Engineer: The target is phosphofructokinase from Prochlorococcus, possibly just one domain: MKIVHLVISGLFAIMLWWQYPVLASEEIEFKTYMNSWNENIEKASRYLKEAEAEFKRGDELQGCVKQRQAAKYGIKGTESLIKAFEISESTSDLSNIQSGLDKWKELRDFC

The starting antibody Fv has a heavy chain (HC) and a light chain (LC), each numbered sequentially: VH: QVQLVQSGAEVKKPGASVKVSCKASGYTFTNYSMNWVRQAPGQGLEWMGNIDPSDGRTNYNEKFKNRVTMTRDTSTSTVYMELSSLRSEDTAVYYCARMDYPDVDYWGQGTLVTVSS VL: DIVMTQSPDSLAVSLGERATINCKSSQSRILSKLGPNFLTWYQQKPGQPPKLLIYWTSSRASGVPDRFSGSGSGTDFTLTISSLQAEDVAVYYCQNNLIPPFTFGGGTKVEIK

A model of the two together, with the target as the first chain:
Amino acid sequence: MKIVHLVISGLFAIMLWWQYPVLASEEIEFKTYMNSWNENIEKASRYLKEAEAEFKRGDELQGCVKQRQAAKYGIKGTESLIKAFEISESTSDLSNIQSGLDKWKELRDFC
Amino acid sequence: QVQLVQSGAEVKKPGASVKVSCKASGYTFTNYSMNWVRQAPGQGLEWMGNIDPSDGRTNYNEKFKNRVTMTRDTSTSTVYMELSSLRSEDTAVYYCARMDYPDVDYWGQGTLVTVSS
Amino acid sequence: DIVMTQSPDSLAVSLGERATINCKSSQSRILSKLGPNFLTWYQQKPGQPPKLLIYWTSSRASGVPDRFSGSGSGTDFTLTISSLQAEDVAVYYCQNNLIPPFTFGGGTKVEIK
């Protein structure tokens, strides 16, 4: 590659180079947030089942402990999912996911 | 181009084990989970489990939990599914599939495993 | 474990008419109201692997025609083919994608007539 070609190709190469690192970073970030969602929602589901069991047997203190744990992981997971949807540019679904986040916060604060 | 290429058809006796391979190419292998799905003749799809190639962590369908082992080899970008204590009802086409990117999936060609006495 | 129940098991629809396929999840009603509704639809034609049709309940995969739409919330989901074409003869599967296990429905066979 000649230096003259590098100047003209440098503008295109800079644009291409800039796109490649950004695109690769976005893929890694998307996977990271989706993994965070999957891990946290699994924990939230488990604690939510435990909270329901405690409430059913009349132990409100333990029910609330488990419910707060469920909400903690539900919030963290849902925040990660919002980030994943922003990266994928799937903005039409964000209002539904945001509503879910608000409901987890209500669940946390109820106790 | 993303490709998932599976090992060839196998014929097994009841009580044996089978190990099906799935070689991935065209993407960063460790960034995406790999799922295993089977389909008995004339039957529906059955999710068997998945593996995260980055650390080897697995999730198994409870139906198979005591008989299935999923592994990977990051140096060859290959995942493996081993099913032990085979029965005639394990006769199926076994698929590997990458399902965790939002608007596209990739499936292997399928591997027929026949279990016959 | 999560059970996905599809209905009907098979469906015969005239060309150009609407086909409607239902999928119901056994997932906890509380969790289904607190999380997003992640349901996936697959199309499988004879002798082929399944093909992604709808992801995240209502988003069409690349190359999927506009006549395919997904809807639903909570535990109740629907795949609609607004105007059935001959090439739409297939078995359709729903799949739970919210939490493992990622269980498939039993399938719905769609036929002409």

How does it sit?

Analyst: It has no reliable placement on the target. All structures and outcomes here are computed, and none has been checked by experiment.

Engineer: Round one pairs HC R57H in CDR-H2 with LC P36F in CDR-L1. What happens?

Analyst: Neither old residue has known contacts, and the pair is predicted to be neutral. The placement stays uncertain, so the start remains the incumbent.

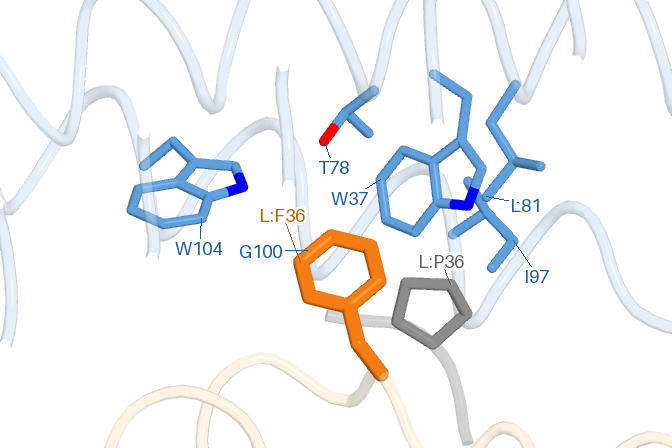
LC P36F near target Trp37, Leu81 and Ile97, with the old side chain gray, the new one orange and target residues blue. Throughout, dashed lines are the polar contacts of just the one model drawn; the text counts only contacts that most of the models share.

Engineer: What about LC L34D, in CDR-L1?

Analyst: LC Leu34 has no assignable partner yet. The variant ranks lower and still lacks a settled pose. Charge may be unwelcome at this hydrophobic position, but no contacts confirm that.

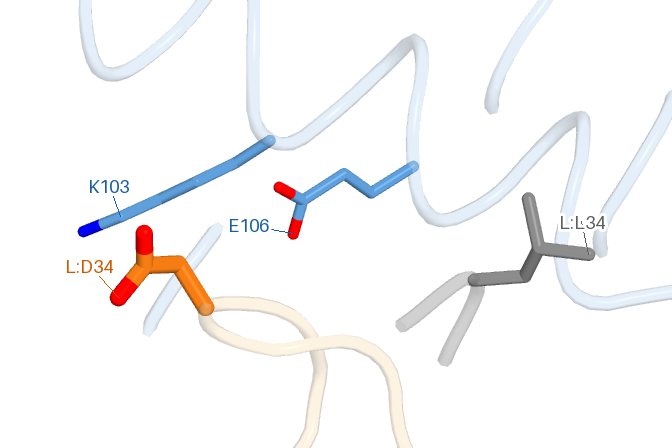
LC L34D with target Lys103 and Glu106, the old binder overlaid on the variant's pose.

Engineer: And LC F38V, in the same loop?

Analyst: The partners of LC Phe38 are also unknown. Predicted affinity falls, and the pose remains unresolved. Valine offers less surface for packing, though that explanation is a guess.

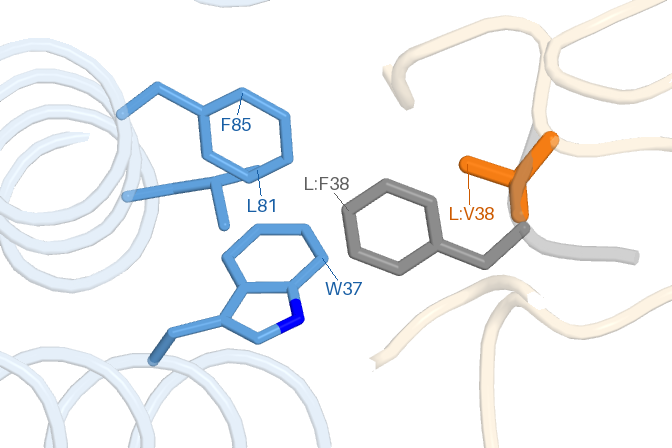
LC F38V with target Trp37, Leu81 and Phe85.

Engineer: What does LC P100R do in CDR-L3?

Analyst: It replaces a proline with no established contacts. The design ranks far higher and becomes the incumbent. A pose emerges, with LC Arg100 against target Asn38 and Glu42, making both a salt bridge and a backbone hydrogen bond to Glu42. The long, positive side chain probably anchors the Fv on that acidic spot.

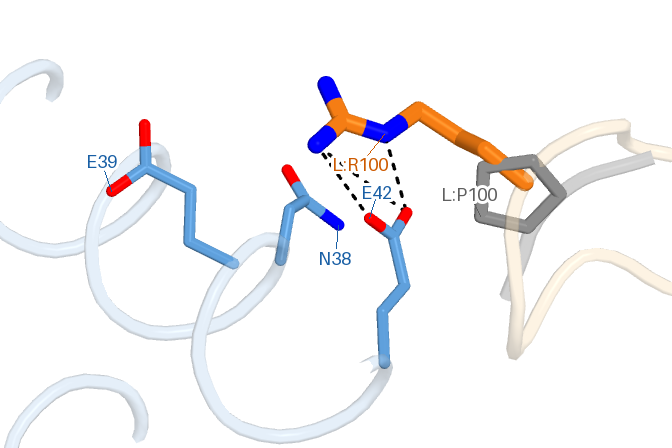
LC P100R with target Asn38, Glu39 and Glu42.

Engineer: Suppose we add LC R29Y/R100K.

Analyst: LC Arg29, in CDR-L1, has a backbone hydrogen bond with target Glu52, while LC Arg100 holds Glu42. Predicted affinity falls sharply, and the pose is lost. Lysine keeps the charge but lacks arginine's broad hydrogen-bonding head, which may matter, although the tyrosine could equally be responsible.

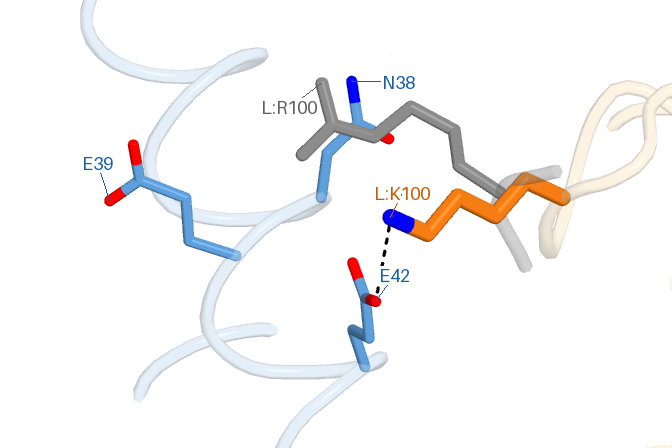
LC R100K with target Asn38, Glu39 and Glu42.

Engineer: How does HC Y101I fare in CDR-H3?

Analyst: HC Tyr101 lies against target Met34 and Trp37 and hydrogen-bonds to Trp37. The substitution is predicted to be strongly deleterious, leaving no dependable pose. Hydrophobicity alone seems insufficient, since isoleucine supplies neither the flat ring nor the hydroxyl.

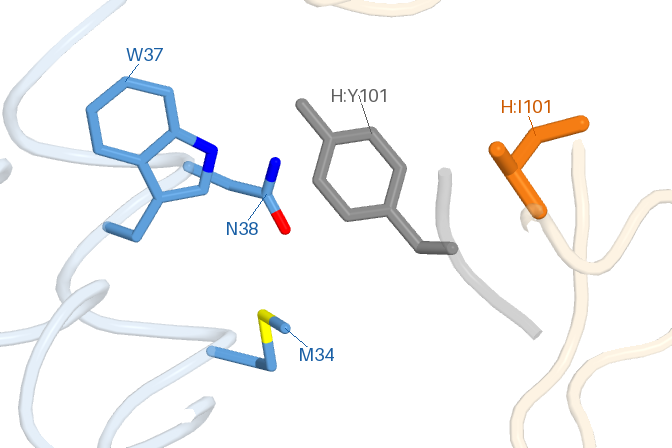
HC Y101I overlaid on the earlier pose, with target Met34, Trp37 and Asn38.

Engineer: Round seven combines HC S54E with LC L98I.

Analyst: HC Ser54, in CDR-H2, hydrogen-bonds to target Lys31, and LC Leu98, in CDR-L3, rests on target Trp37. The pair ranks far lower, with no clear placement. Glutamate may be too long despite its complementary charge, or isoleucine's branching may fit Trp37 poorly.

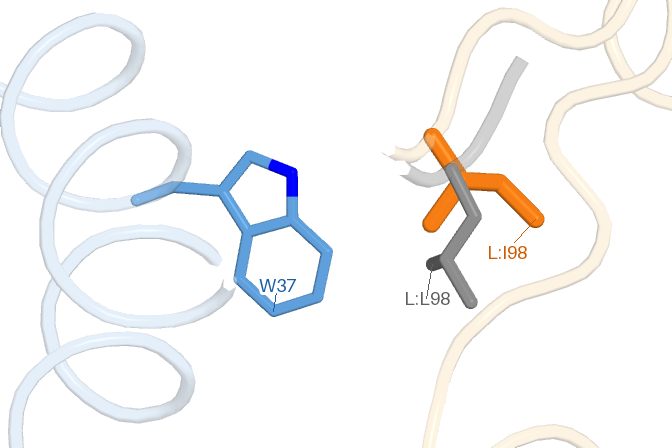
LC L98I with target Trp37.

Engineer: What about HC Y101D/LC L31I?

Analyst: HC Tyr101 contacts target Met34 and Trp37, and LC Leu31, in CDR-L1, sits among target Ile41, Ser45, Leu48 and Trp104. Predicted affinity falls steeply. The Fv shifts, and neither new residue keeps a steady contact. Target Glu42 also loses its packing with LC Ile99 and its backbone hydrogen bond with LC Arg100. Disturbing two hydrophobic contacts together plausibly unseats the binder.

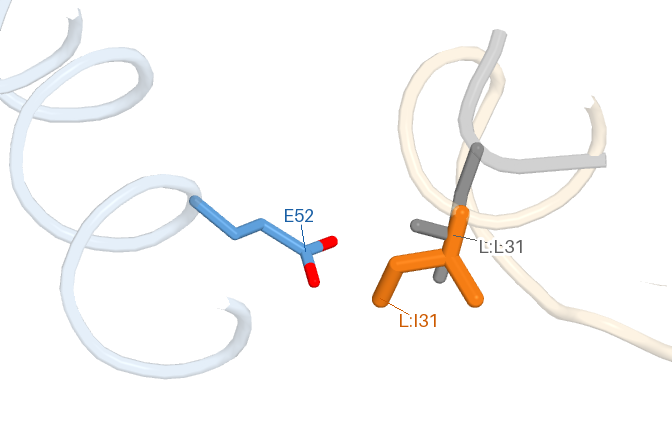
LC L31I with target Glu52, the old binder overlaid on the variant's pose.

Engineer: And LC K33A, in CDR-L1?

Analyst: LC Lys33 only grazes target Lys103. The variant ranks lower. Alanine does pack against Lys103, but the pose moves: HC Ser54 loses its hydrogen bond to target Lys31, and LC Leu31 leaves target Ile41 and Leu48. Those losses probably outweigh the local gain.

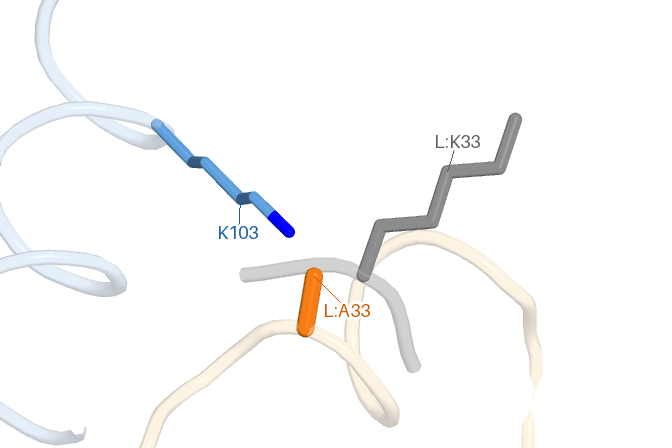
LC K33A with target Lys103.

Engineer: Next comes LC W56Y/L98V.

Analyst: LC Trp56, in CDR-L2, covers target Phe85 and Asp93, and LC Leu98 meets target Trp37. The pair is predicted to be deleterious. Tyrosine retains only Phe85, and valine leaves Trp37, just brushing target Asn38 and Ile41. HC Tyr101 gains a hydrogen bond to Asn38, apparently too little to offset two smaller side chains.

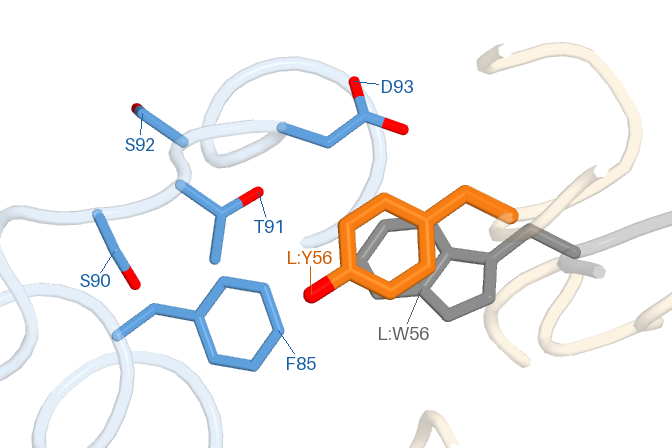
LC W56Y with target Phe85, Ser90, Ser92 and Asp93.

Engineer: What if HC Y101D comes with LC I99L?

Analyst: HC Tyr101 has its contacts with target Met34 and Trp37, while LC Ile99, in CDR-L3, touches target Ile41, Glu42 and Ser45. This ranks far lower, and no stable pose remains. Losing the tyrosine is the likelier cause, given HC Y101I, but the pair cannot prove it.

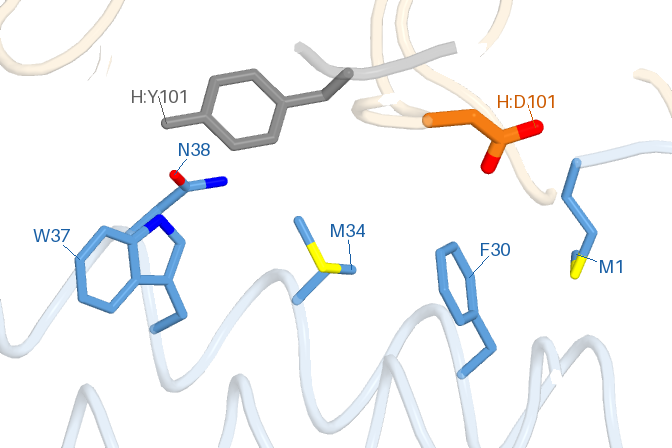
HC Y101D with target Phe30, Met34, Trp37 and Asn38.

Engineer: How about HC P102K/LC I30L?

Analyst: HC Pro102, in CDR-H3, has no lasting contact. LC Ile30, in CDR-L1, meets target Leu48, Glu52 and Leu107, with a backbone hydrogen bond to Glu52. Predicted affinity rises, making this the incumbent. HC Lys102 lies against target Phe30, while LC Leu30 keeps only Leu48. HC Tyr32 now packs against and hydrogen-bonds to target Glu27, and HC Tyr101 hydrogen-bonds to target Asn38. The HC may be seating better, though neither substitution can take the credit alone.

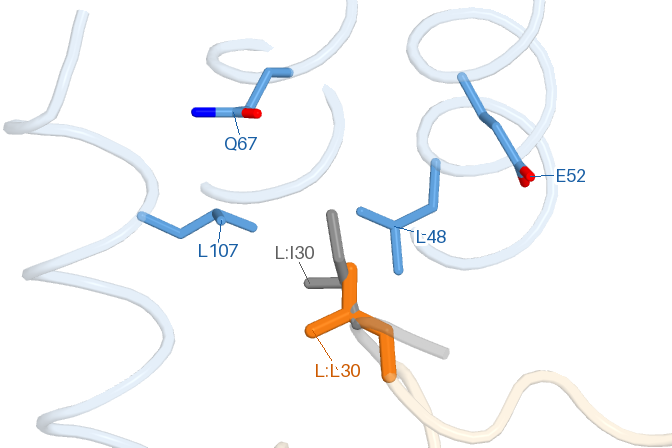
LC I30L with target Leu48, Glu52 and Leu107.

Engineer: From there, what about HC K102F/LC L34M?

Analyst: HC Lys102 rests on target Phe30. LC Leu34 contacts target Lys103 and Trp104, with a backbone hydrogen bond to Trp104. The design ranks far lower and loses its pose. Both replacements look reasonable for hydrophobic partners, so the contacts do not explain this.

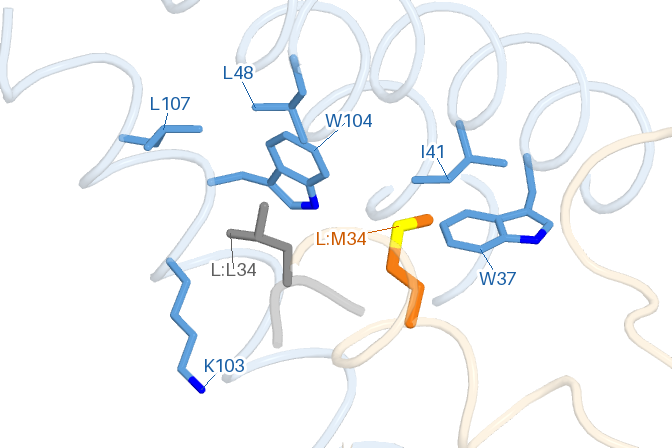
LC L34M overlaid on the earlier pose, with target Lys103, Trp104 and Leu107.

Engineer: And HC S33H/LC G35V?

Analyst: HC Ser33, in CDR-H1, hardly reaches target Lys31, and LC Gly35, in CDR-L1, has no consistent partner. The pair is predicted to be beneficial and becomes the incumbent. Histidine packs against Lys31, and valine against target Trp37 and Ile41. LC Leu31 gives up Ile41, and LC Lys33 loses a backbone hydrogen bond to target Lys103. One or both larger side chains probably fill unused space.

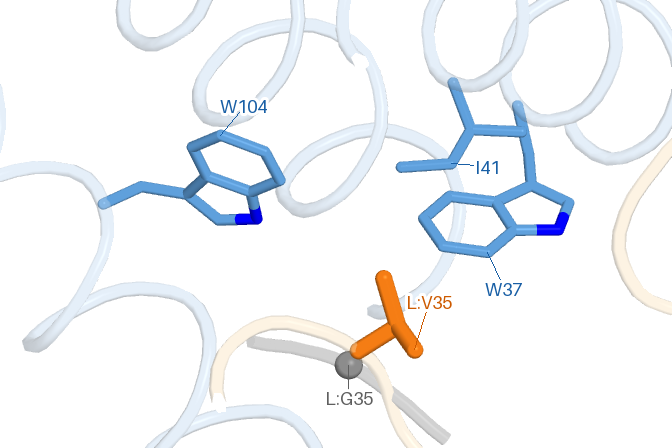
LC G35V with target Trp37, Ile41 and Trp104.

Engineer: What does LC I99L do alone?

Analyst: LC Ile99 now only skims target Ile41, Glu42 and Ser45. The ranking is essentially unchanged, so the incumbent stays. Leucine packs more closely on all three, and LC Lys33 regains its bond to target Lys103, without a net predicted gain. Either side chain seems acceptable, which further implicates HC Y101D in the earlier pairing, albeit on a different background.

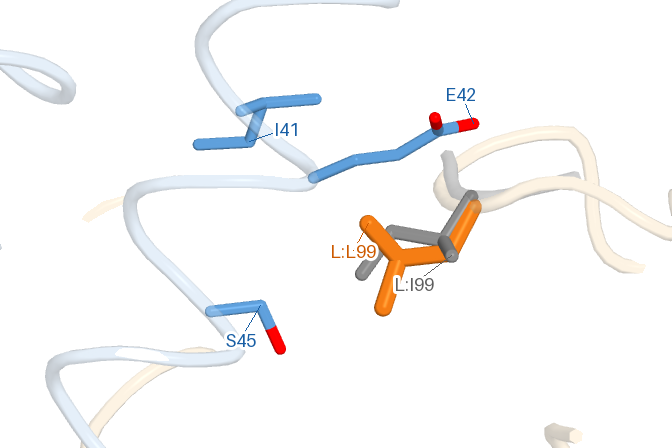
LC I99L with target Ile41, Glu42 and Ser45.

Engineer: Which design is best overall?

Analyst: The one carrying HC S33H/P102K and LC I30L/G35V/P100R, which ranks far higher than the start and has a confidently predicted interface: VH: QVQLVQSGAEVKKPGASVKVSCKASGYTFTNYHMNWVRQAPGQGLEWMGNIDPSDGRTNYNEKFKNRVTMTRDTSTSTVYMELSSLRSEDTAVYYCARMDYKDVDYWGQGTLVTVSS VL: DIVMTQSPDSLAVSLGERATINCKSSQSRLLSKLVPNFLTWYQQKPGQPPKLLIYWTSSRASGVPDRFSGSGSGTDFTLTISSLQAEDVAVYYCQNNLIRPFTFGGGTKVEIK

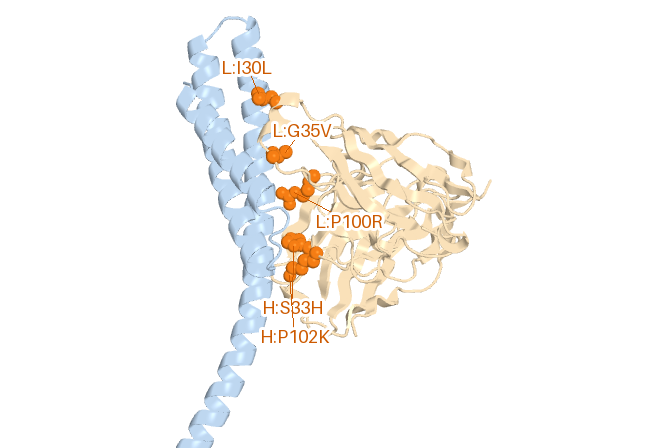
The final complex, with the target pale blue, the binder pale orange and side chains that differ from the start as orange spheres.

Engineer: So what does this target want from a binder?

Analyst: The predictions favor hydrophobic packing on its helices, flanked by polar anchors. The best-supported choices are arginine at LC position 100, pairing with target Glu42, and tyrosine at HC position 101, against target Met34 and Asn38.

CDR-L1 supplies much of the packing. LC Leu30 and Leu31 meet target Leu48, LC Leu31 and Leu34 meet target Trp104, and LC Val35, Pro36 and Phe38 gather around target Trp37. LC Phe38 and Trp56 cover target Phe85.

On the HC, Asn31 and Tyr32 hydrogen-bond to target Glu27, while His33, Asp52 and Ser54 surround target Lys31. HC Arg57 forms a salt bridge with target Glu39, and HC Lys102 rests on target Phe30.

The predictions argue against replacing HC Tyr101, putting aspartate at LC position 34, or shrinking LC Phe38 or Lys33. Changes to LC Leu31, Trp56, Leu98 and Arg100 also call for caution, though that evidence comes only from paired substitutions.